# A nanobody against a bacterial HEPN domain protein

Target, a bacterial HEPN domain protein: MADIKLVKEWFQYASNDLIIAQHAINDVYPKLLEIACYHCQQSAEKSLKGYLFFKDIEPPKKHDLRLLNSLCLELDKAFEVIRPYCADLTGYGVLTRYPNELDVDEAITKSVLDKAKQVYDFCLMKVSIVEIEMAEKENE

Starting nanobody: QVQLQESGGGLVQAGGSLRLSCAASGSDVSNRIMGWYRQAPGKQREFVAISYLSYIEYAGSVKGRFTISRDNAKNTVYLQMNSLEPEDTAVYYCNVIIDGKMYWGQGTQVTVSA

This is the structural model for those sequences.
């Protein structure tokens, strides 16, 4: 039914956003906190869209994480557990045009990154890639 | 890097109970997906239970008999196994998912005699 290879590509792109967000916090001086938060939102968006695609649902071309999470909730009530994270992340989906609009500091940005990582791990777990990796570990 | 140590396995008669523990070290697992899986001789590893924040899920074959729980102060997850049956005989593995990667313990043997 779902093209697992394409679903894995969606999660790879979501992972790339987390990598960039981490580097923007840790390896760039001065720290690029608003850009890190943007990529955190992008990772969550791609993770939720990857789950919807896995379920043979065309993801809407929207950045609203509350909407995307609500679509996932219609399929699986377990997505309630990440609803607060989706609400917290959705506002970072656009880069600001005005100074200080996001009002983020390093502590907030690290918290945003952790929330995005948790959304990613949750969506990935739900697409059963965890079970595939477990079977591969057993067969090594 | 995170390390997982299971304990609490052993031999028990059918109808008995065991409590498995999985202690994590090297990373805080309070907000991570943790689970129990098992592998019986000649079978593939199968899902038993998952705990993540308020989300708890059980395999149908163990629902009502097994309970997953956590003690975040001890960085530990538990599996209480009641009403054990010979079909529950397996090596039980703890796992945690961190940043898209699965980490496994070495497993603990549970044997249920008739």
């Amino acid at each position: 039914m779902a093209d697992i290879k394409l679903v894995k590509e969606w999660f790879q792109y979501a992972s790339n956003d987390l990598i960039i967000a981490q580097h923007a916090i840790n390896d760039v001086y001065p720290k690029l906190l608003e850009i890190a938060c943007y990529h955190c939102q992008q990772s969550a968006e791609k993770s939720l869209k990857g789950y919807l695609f896995f379920k043979d649902i065309e993801p809407p071309k929207k950045h609203d994480l509350r909407l995307l999470n609500s679509l996932c909730l219609e399929l699986d009530k377990a997505f309630e557990v990440i609803r607060p994270y989706c609400a917290d992340l959705t506002g970072y989906g656009v880069l600001t045009r005005y100074p200080n609009e996001l009002d983020v500091d390093e502590a907030i940005t690290k918290s945003v990154l952790d929330k995005a990582k948790q959304v990613y791990d949750f969506c990935l777990m739900k697409v059963s890639i965890v079970e595939i990796e477990m079977a591969e570990k057993e067969n090594e | 890097q995170v390390q997982l140590q299971e304990s609490g396995g052993g031999l028990v008669q059918a109808g008995g109970s065991l409590r498995l523990s999985c202690a994590a070290s090297g990373s805080d697992v309070s907000n991570r997906i943790m689970g129990w899986y098992r592998q019986a001789p000649g079978k593939q590893r199968e899902f038993v239970a998952i705990s993540y924040l308020s989300y708890i899920e059980y395999a149908g074959s163990v629902k009502g008999r097994f309970t997953i729980s956590r003690d975040n102060a001890k960085n530990t997850v538990y599996l209480q196994m009641n009403s054990l049956e010979p079909e529950d005989t397996a090596v039980y593995y703890c796992n945690v998912i961190i940043d898209g990667k699965m980490y496994w313990g070495q497993g603990t043997q549970v044997t249920v005699s008739a």

The site is helical. It combines a largely hydrophobic patch (the target's Ala78, Val81, Phe122 and Met125) with polar residues (its Asp114, Lys117, Gln118, Asp121 and Lys126). Numbering is sequential along each chain and follows no antibody scheme.

All structures and binding effects here are computed, not measured, and may be mistaken. Each candidate carries substitutions in the nanobody and is compared with the parent, the best design so far.

## The loops facing the charged residues

True or false: arginine 32 to tyrosine in CDR1, with isoleucine 98 to lysine in CDR3, changes predicted binding very little.

Prediction: True, and the parent stays. Tyr32 gives up arginine's salt bridge to the target's Asp114 and only grazes its Asp121, as position 98 does before and after. Either both substitutions matter little or their effects cancel.

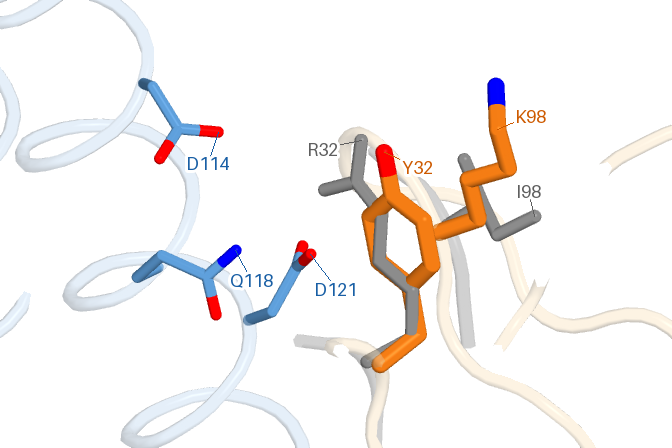
Arginine 32 to tyrosine and isoleucine 98 to lysine near the target's Asp114, Gln118 and Asp121, with old side chains gray, new ones orange and target residues blue. Each close-up shows one of several predicted models, with close polar atoms joined by dashes; the text goes by what most predictions agree on, which may be fewer bonds.

If I introduce aspartate 99 to lysine in CDR3, does predicted binding go down?

Prediction: Yes, it drops. Asp99 forms a salt bridge with the target's Lys117. Lys99 keeps the backbone hydrogen bond to the target's Asp121 but sets a positive charge beside Lys117, probably turning attraction into repulsion.

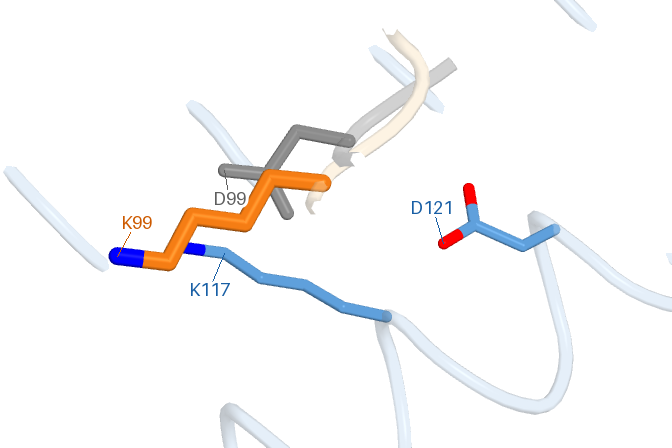
Aspartate 99 to lysine, with the target's Lys117 and Asp121.

## CDR2 and the hydrophobic patch

Is predicted binding worse or better with tyrosine 52 to leucine?

Prediction: Much worse. Leu52 still lies against the target's Val81 and Phe122 but has no hydroxyl for tyrosine's hydrogen bond to Gln118. The neighboring binder residue Leu53 also loses contacts. Hydrophobicity alone seems insufficient here.

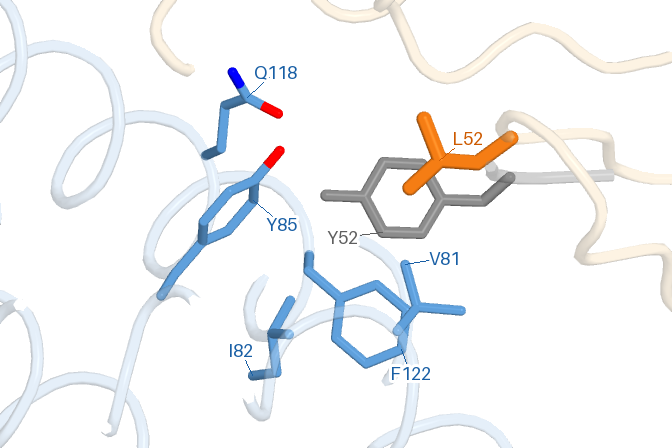
Tyrosine 52 to leucine, with the target's Val81, Gln118 and Phe122.

True or false: tyrosine 55 to leucine, with glycine 100 to tyrosine in CDR3, leaves predicted binding almost unchanged.

Prediction: False; it deteriorates sharply. Leu55 keeps the target's Ala78, Val81 and Phe122 but loses Met125 and the hydrogen bond to Lys126. Tyr100 reaches the target's Leu18 and Tyr120, and the nanobody shifts position. This candidate cannot separate the two effects.

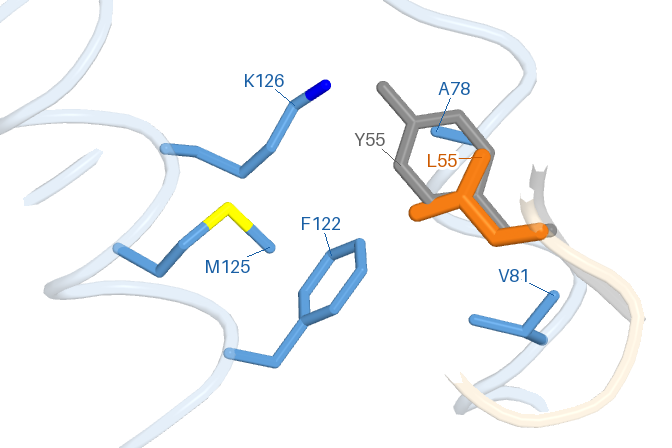
Tyrosine 55 to leucine, with the target's Ala78, Val81, Phe122, Met125 and Lys126.

## Along the helix bearing Asp114 and Asp121

If I introduce aspartate 99 to arginine, does predicted binding fall?

Prediction: Yes, steeply. No reliable binding arrangement emerges, so the new contacts are unknown. As with lysine, a positive charge replaces the partner of the target's Lys117, which is a plausible cause.

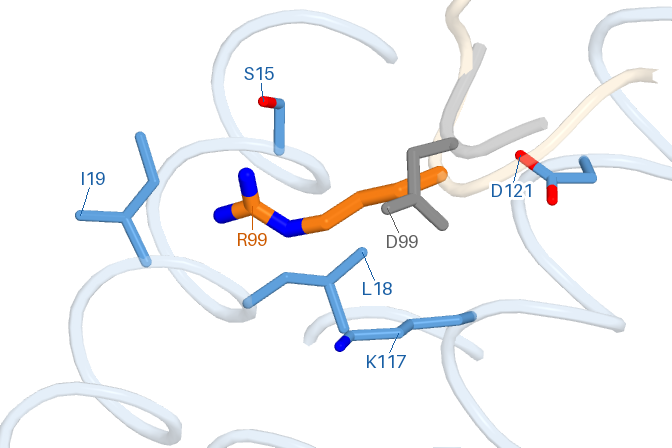
Aspartate 99 to arginine, with target residues including Lys117 and Asp121.

Is predicted binding worse or better with isoleucine 98 to lysine alone?

Prediction: Better, and this candidate becomes the parent. Both side chains only brush the target's Asp121, so direct contacts do not explain the gain. The binder's Asp99 no longer sits close to that like-charged residue, and the added positive charge may also suit the acidic surroundings. In hindsight, Tyr32 appears to offset this benefit in the first candidate.

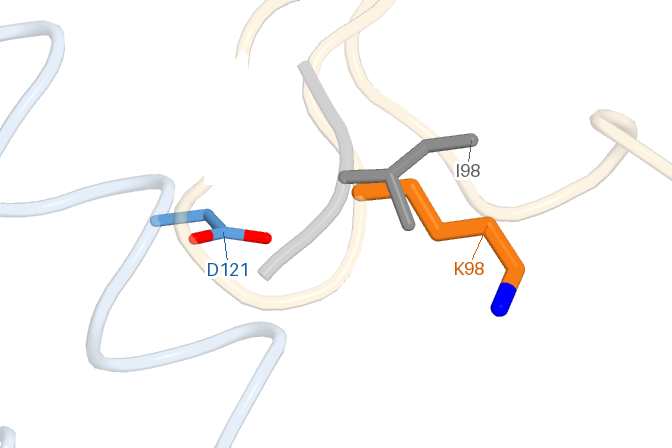
Isoleucine 98 to lysine, with the target's Asp121.

True or false: glycine 100 to alanine makes little difference to predicted binding.

Prediction: False; it weakens. Ala100 preserves the backbone hydrogen bond to the target's Asp121 and adds contact with Tyr120, while the binder's Leu53 leaves the target's Val81. The loop may need glycine's small size or backbone freedom.

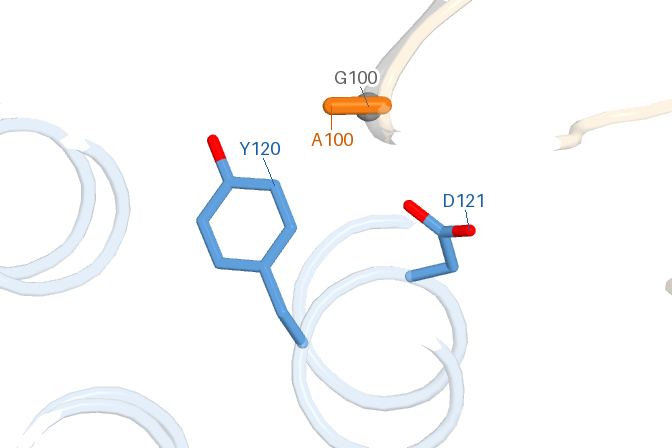
Glycine 100 to alanine, with the target's Tyr120 and Asp121.

If I introduce arginine 32 to lysine, does predicted binding go down?

Prediction: No, it holds about steady, and the parent is kept. Lys32 retains the charge but loses the salt bridge to the target's Asp114 and finds no lasting partner. The binder's Asn31 gains a hydrogen bond to Asp114, which may compensate.

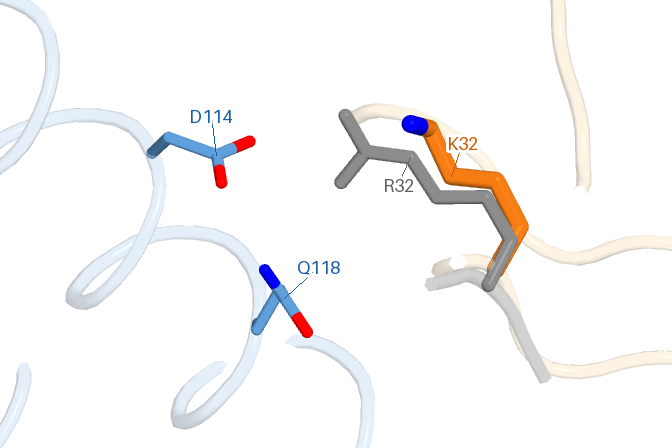
Arginine 32 to lysine, with the target's Asp114 and Gln118.

## Around Phe122 and Met125

Is predicted binding worse or better with isoleucine 50 to arginine and tyrosine 55 to phenylalanine, both in CDR2?

Prediction: Better, and both join Lys98 in the new parent. Arg50 rests on the target's Met125 as isoleucine does, presumably through its long hydrocarbon stem. Phe55 still covers the target's Ala78, Val81, Met125 and Lys126, but loses Phe122 and the hydrogen bond to Lys126. The binder's Glu57 also loses a salt bridge to Lys126. These contacts do not explain the improvement, and neither substitution can be credited alone.

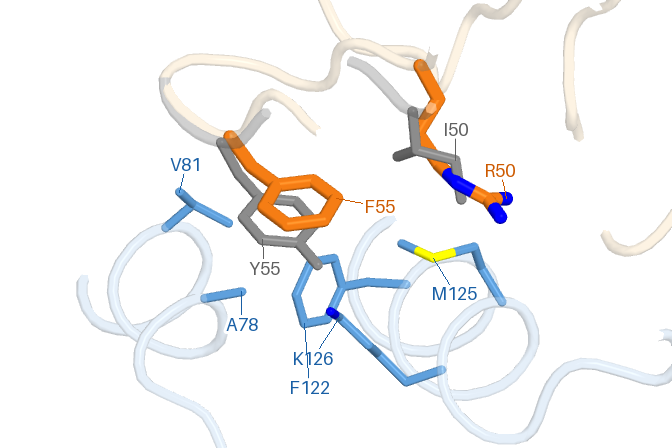
Isoleucine 50 to arginine and tyrosine 55 to phenylalanine, with the target's Ala78, Val81, Phe122, Met125 and Lys126.

True or false: glycine 100 to tyrosine, on its own, hardly affects predicted binding.

Prediction: False; it deteriorates greatly. The ring meets the target's Leu18, Lys117 and Tyr120, but binder positions 99 and 100 both lose their backbone hydrogen bonds to Asp121. The binder's Ile97 also leaves the target's Met125. Bulk seems to pry CDR3 away, consistent with alanine's smaller penalty.

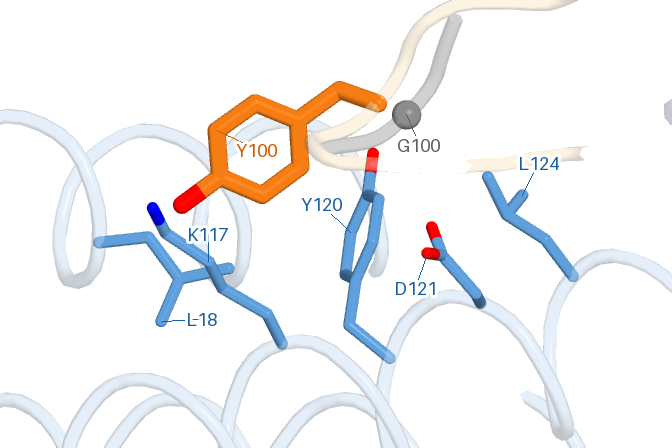
Glycine 100 to tyrosine, with the target's Leu18, Lys117, Tyr120 and Asp121.

If I introduce phenylalanine 55 to proline, does predicted binding decline?

Prediction: Yes, severely, and the complex cannot be modelled with confidence. Proline removes the aromatic ring spanning the target's Ala78, Val81, Met125 and Lys126. Its constrained backbone may also distort CDR2.

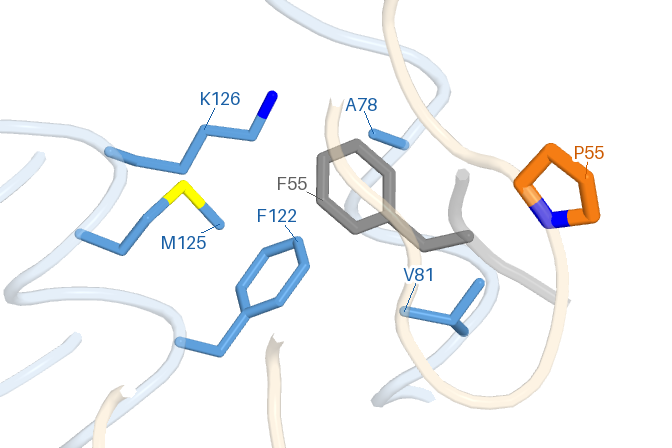
Phenylalanine 55 to proline, with the target's Ala78, Val81, Met125 and Lys126.

Is predicted binding worse or better with tyrosine 52 to histidine?

Prediction: Far worse, with no dependable placement on the target. Histidine is aromatic and can form hydrogen bonds, but it is shorter and more polar. Together with leucine, it suggests that this position needs to both cover the target's Val81 and Phe122 and reach Gln118.

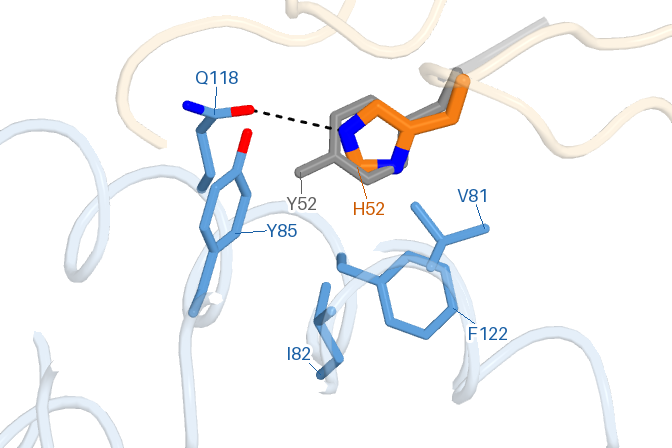
Tyrosine 52 to histidine, with the target's Val81, Gln118 and Phe122.

True or false: serine 54 to isoleucine in CDR2 changes predicted binding very little.

Prediction: False; it suffers badly, and the nanobody's position becomes uncertain. Ser54 only skims the target's Val81, so lost contact is an unlikely cause. A larger, branched side chain may crowd the interface or disturb the loop.

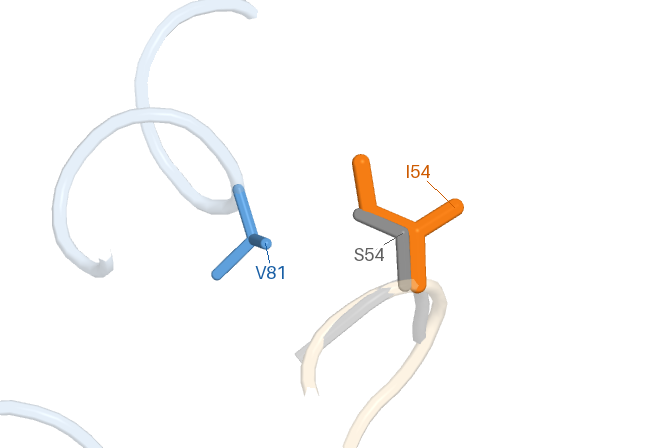
Serine 54 to isoleucine near the target's Val81, with the candidate laid onto the parent's pose.

## The loops flanking Asp121

If I introduce arginine 32 to glutamate and aspartate 99 to valine, does predicted binding go down?

Prediction: Yes, a long way. The salt bridges to the target's Asp114 and Lys117 both disappear. Glu32 lies near the target's like-charged Asp121, and Val99 touches its Ile19 instead. The nanobody shifts, and its Tyr52 loses the target's Val81 and Gln118. Either substitution, or both, could be responsible.

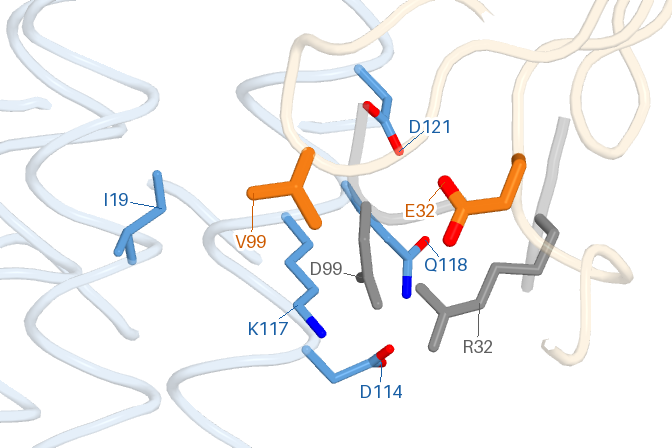
Arginine 32 to glutamate and aspartate 99 to valine, with the target's Ile19, Asp114, Lys117 and Asp121.

Is predicted binding worse or better with arginine 50 to serine and isoleucine 97 to tryptophan in CDR3?

Prediction: Much worse. Trp97 keeps isoleucine's contacts with the target's Asp121 and Met125 and adds Leu124. However, Ser50 and the binder's Phe55 both lose touch with Met125. A short serine, an oversized tryptophan or both may spoil the fit there.

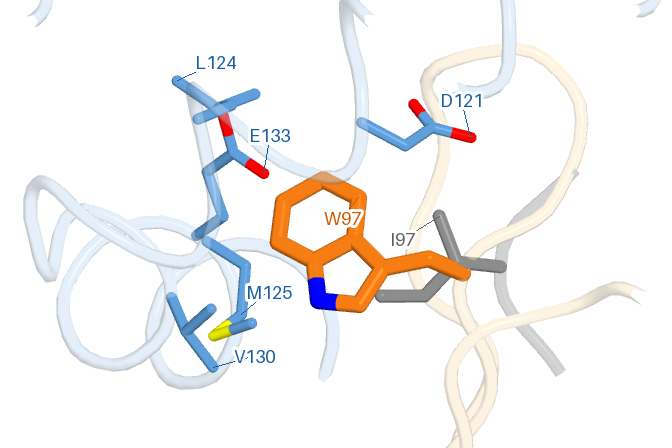
Isoleucine 97 to tryptophan, with target residues including Asp121, Leu124 and Met125.

## What this target wants from a binder

The best design carries isoleucine 50 to arginine, tyrosine 55 to phenylalanine and isoleucine 98 to lysine. It is predicted to bind far better than the starting nanobody, with a confidently modelled interface.

Final nanobody: QVQLQESGGGLVQAGGSLRLSCAASGSDVSNRIMGWYRQAPGKQREFVARSYLSFIEYAGSVKGRFTISRDNAKNTVYLQMNSLEPEDTAVYYCNVIKDGKMYWGQGTQVTVSA

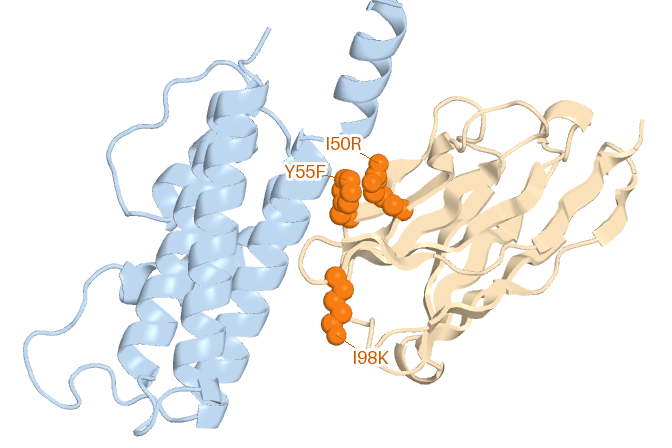
The final complex, with the target pale blue, the nanobody pale orange and side chains that differ from the start as orange spheres.

On the hydrophobic patch, the predictions favor tyrosine at binder position 52, covering the target's Val81 and Phe122 while hydrogen bonding to Gln118. They also favor an aromatic ring at 55, whose hydroxyl is dispensable at least alongside Arg50. The binder's Ile33, Arg50, Phe55 and Ile97 together enclose the target's Met125.

In CDR3, they favor aspartate at 99 opposite the target's Lys117, lysine over isoleucine at 98, and glycine at 100, with the loop's backbone bonded to the target's Asp121. The binder's Arg32 pairs with the target's Asp114, although lysine does about as well without that bridge.

The predictions argue against a positive charge at 99, larger residues at 100, leucine or histidine at 52, isoleucine at 54 and proline at 55. Extra contacts are no guarantee of stronger predicted binding, especially when they displace existing ones.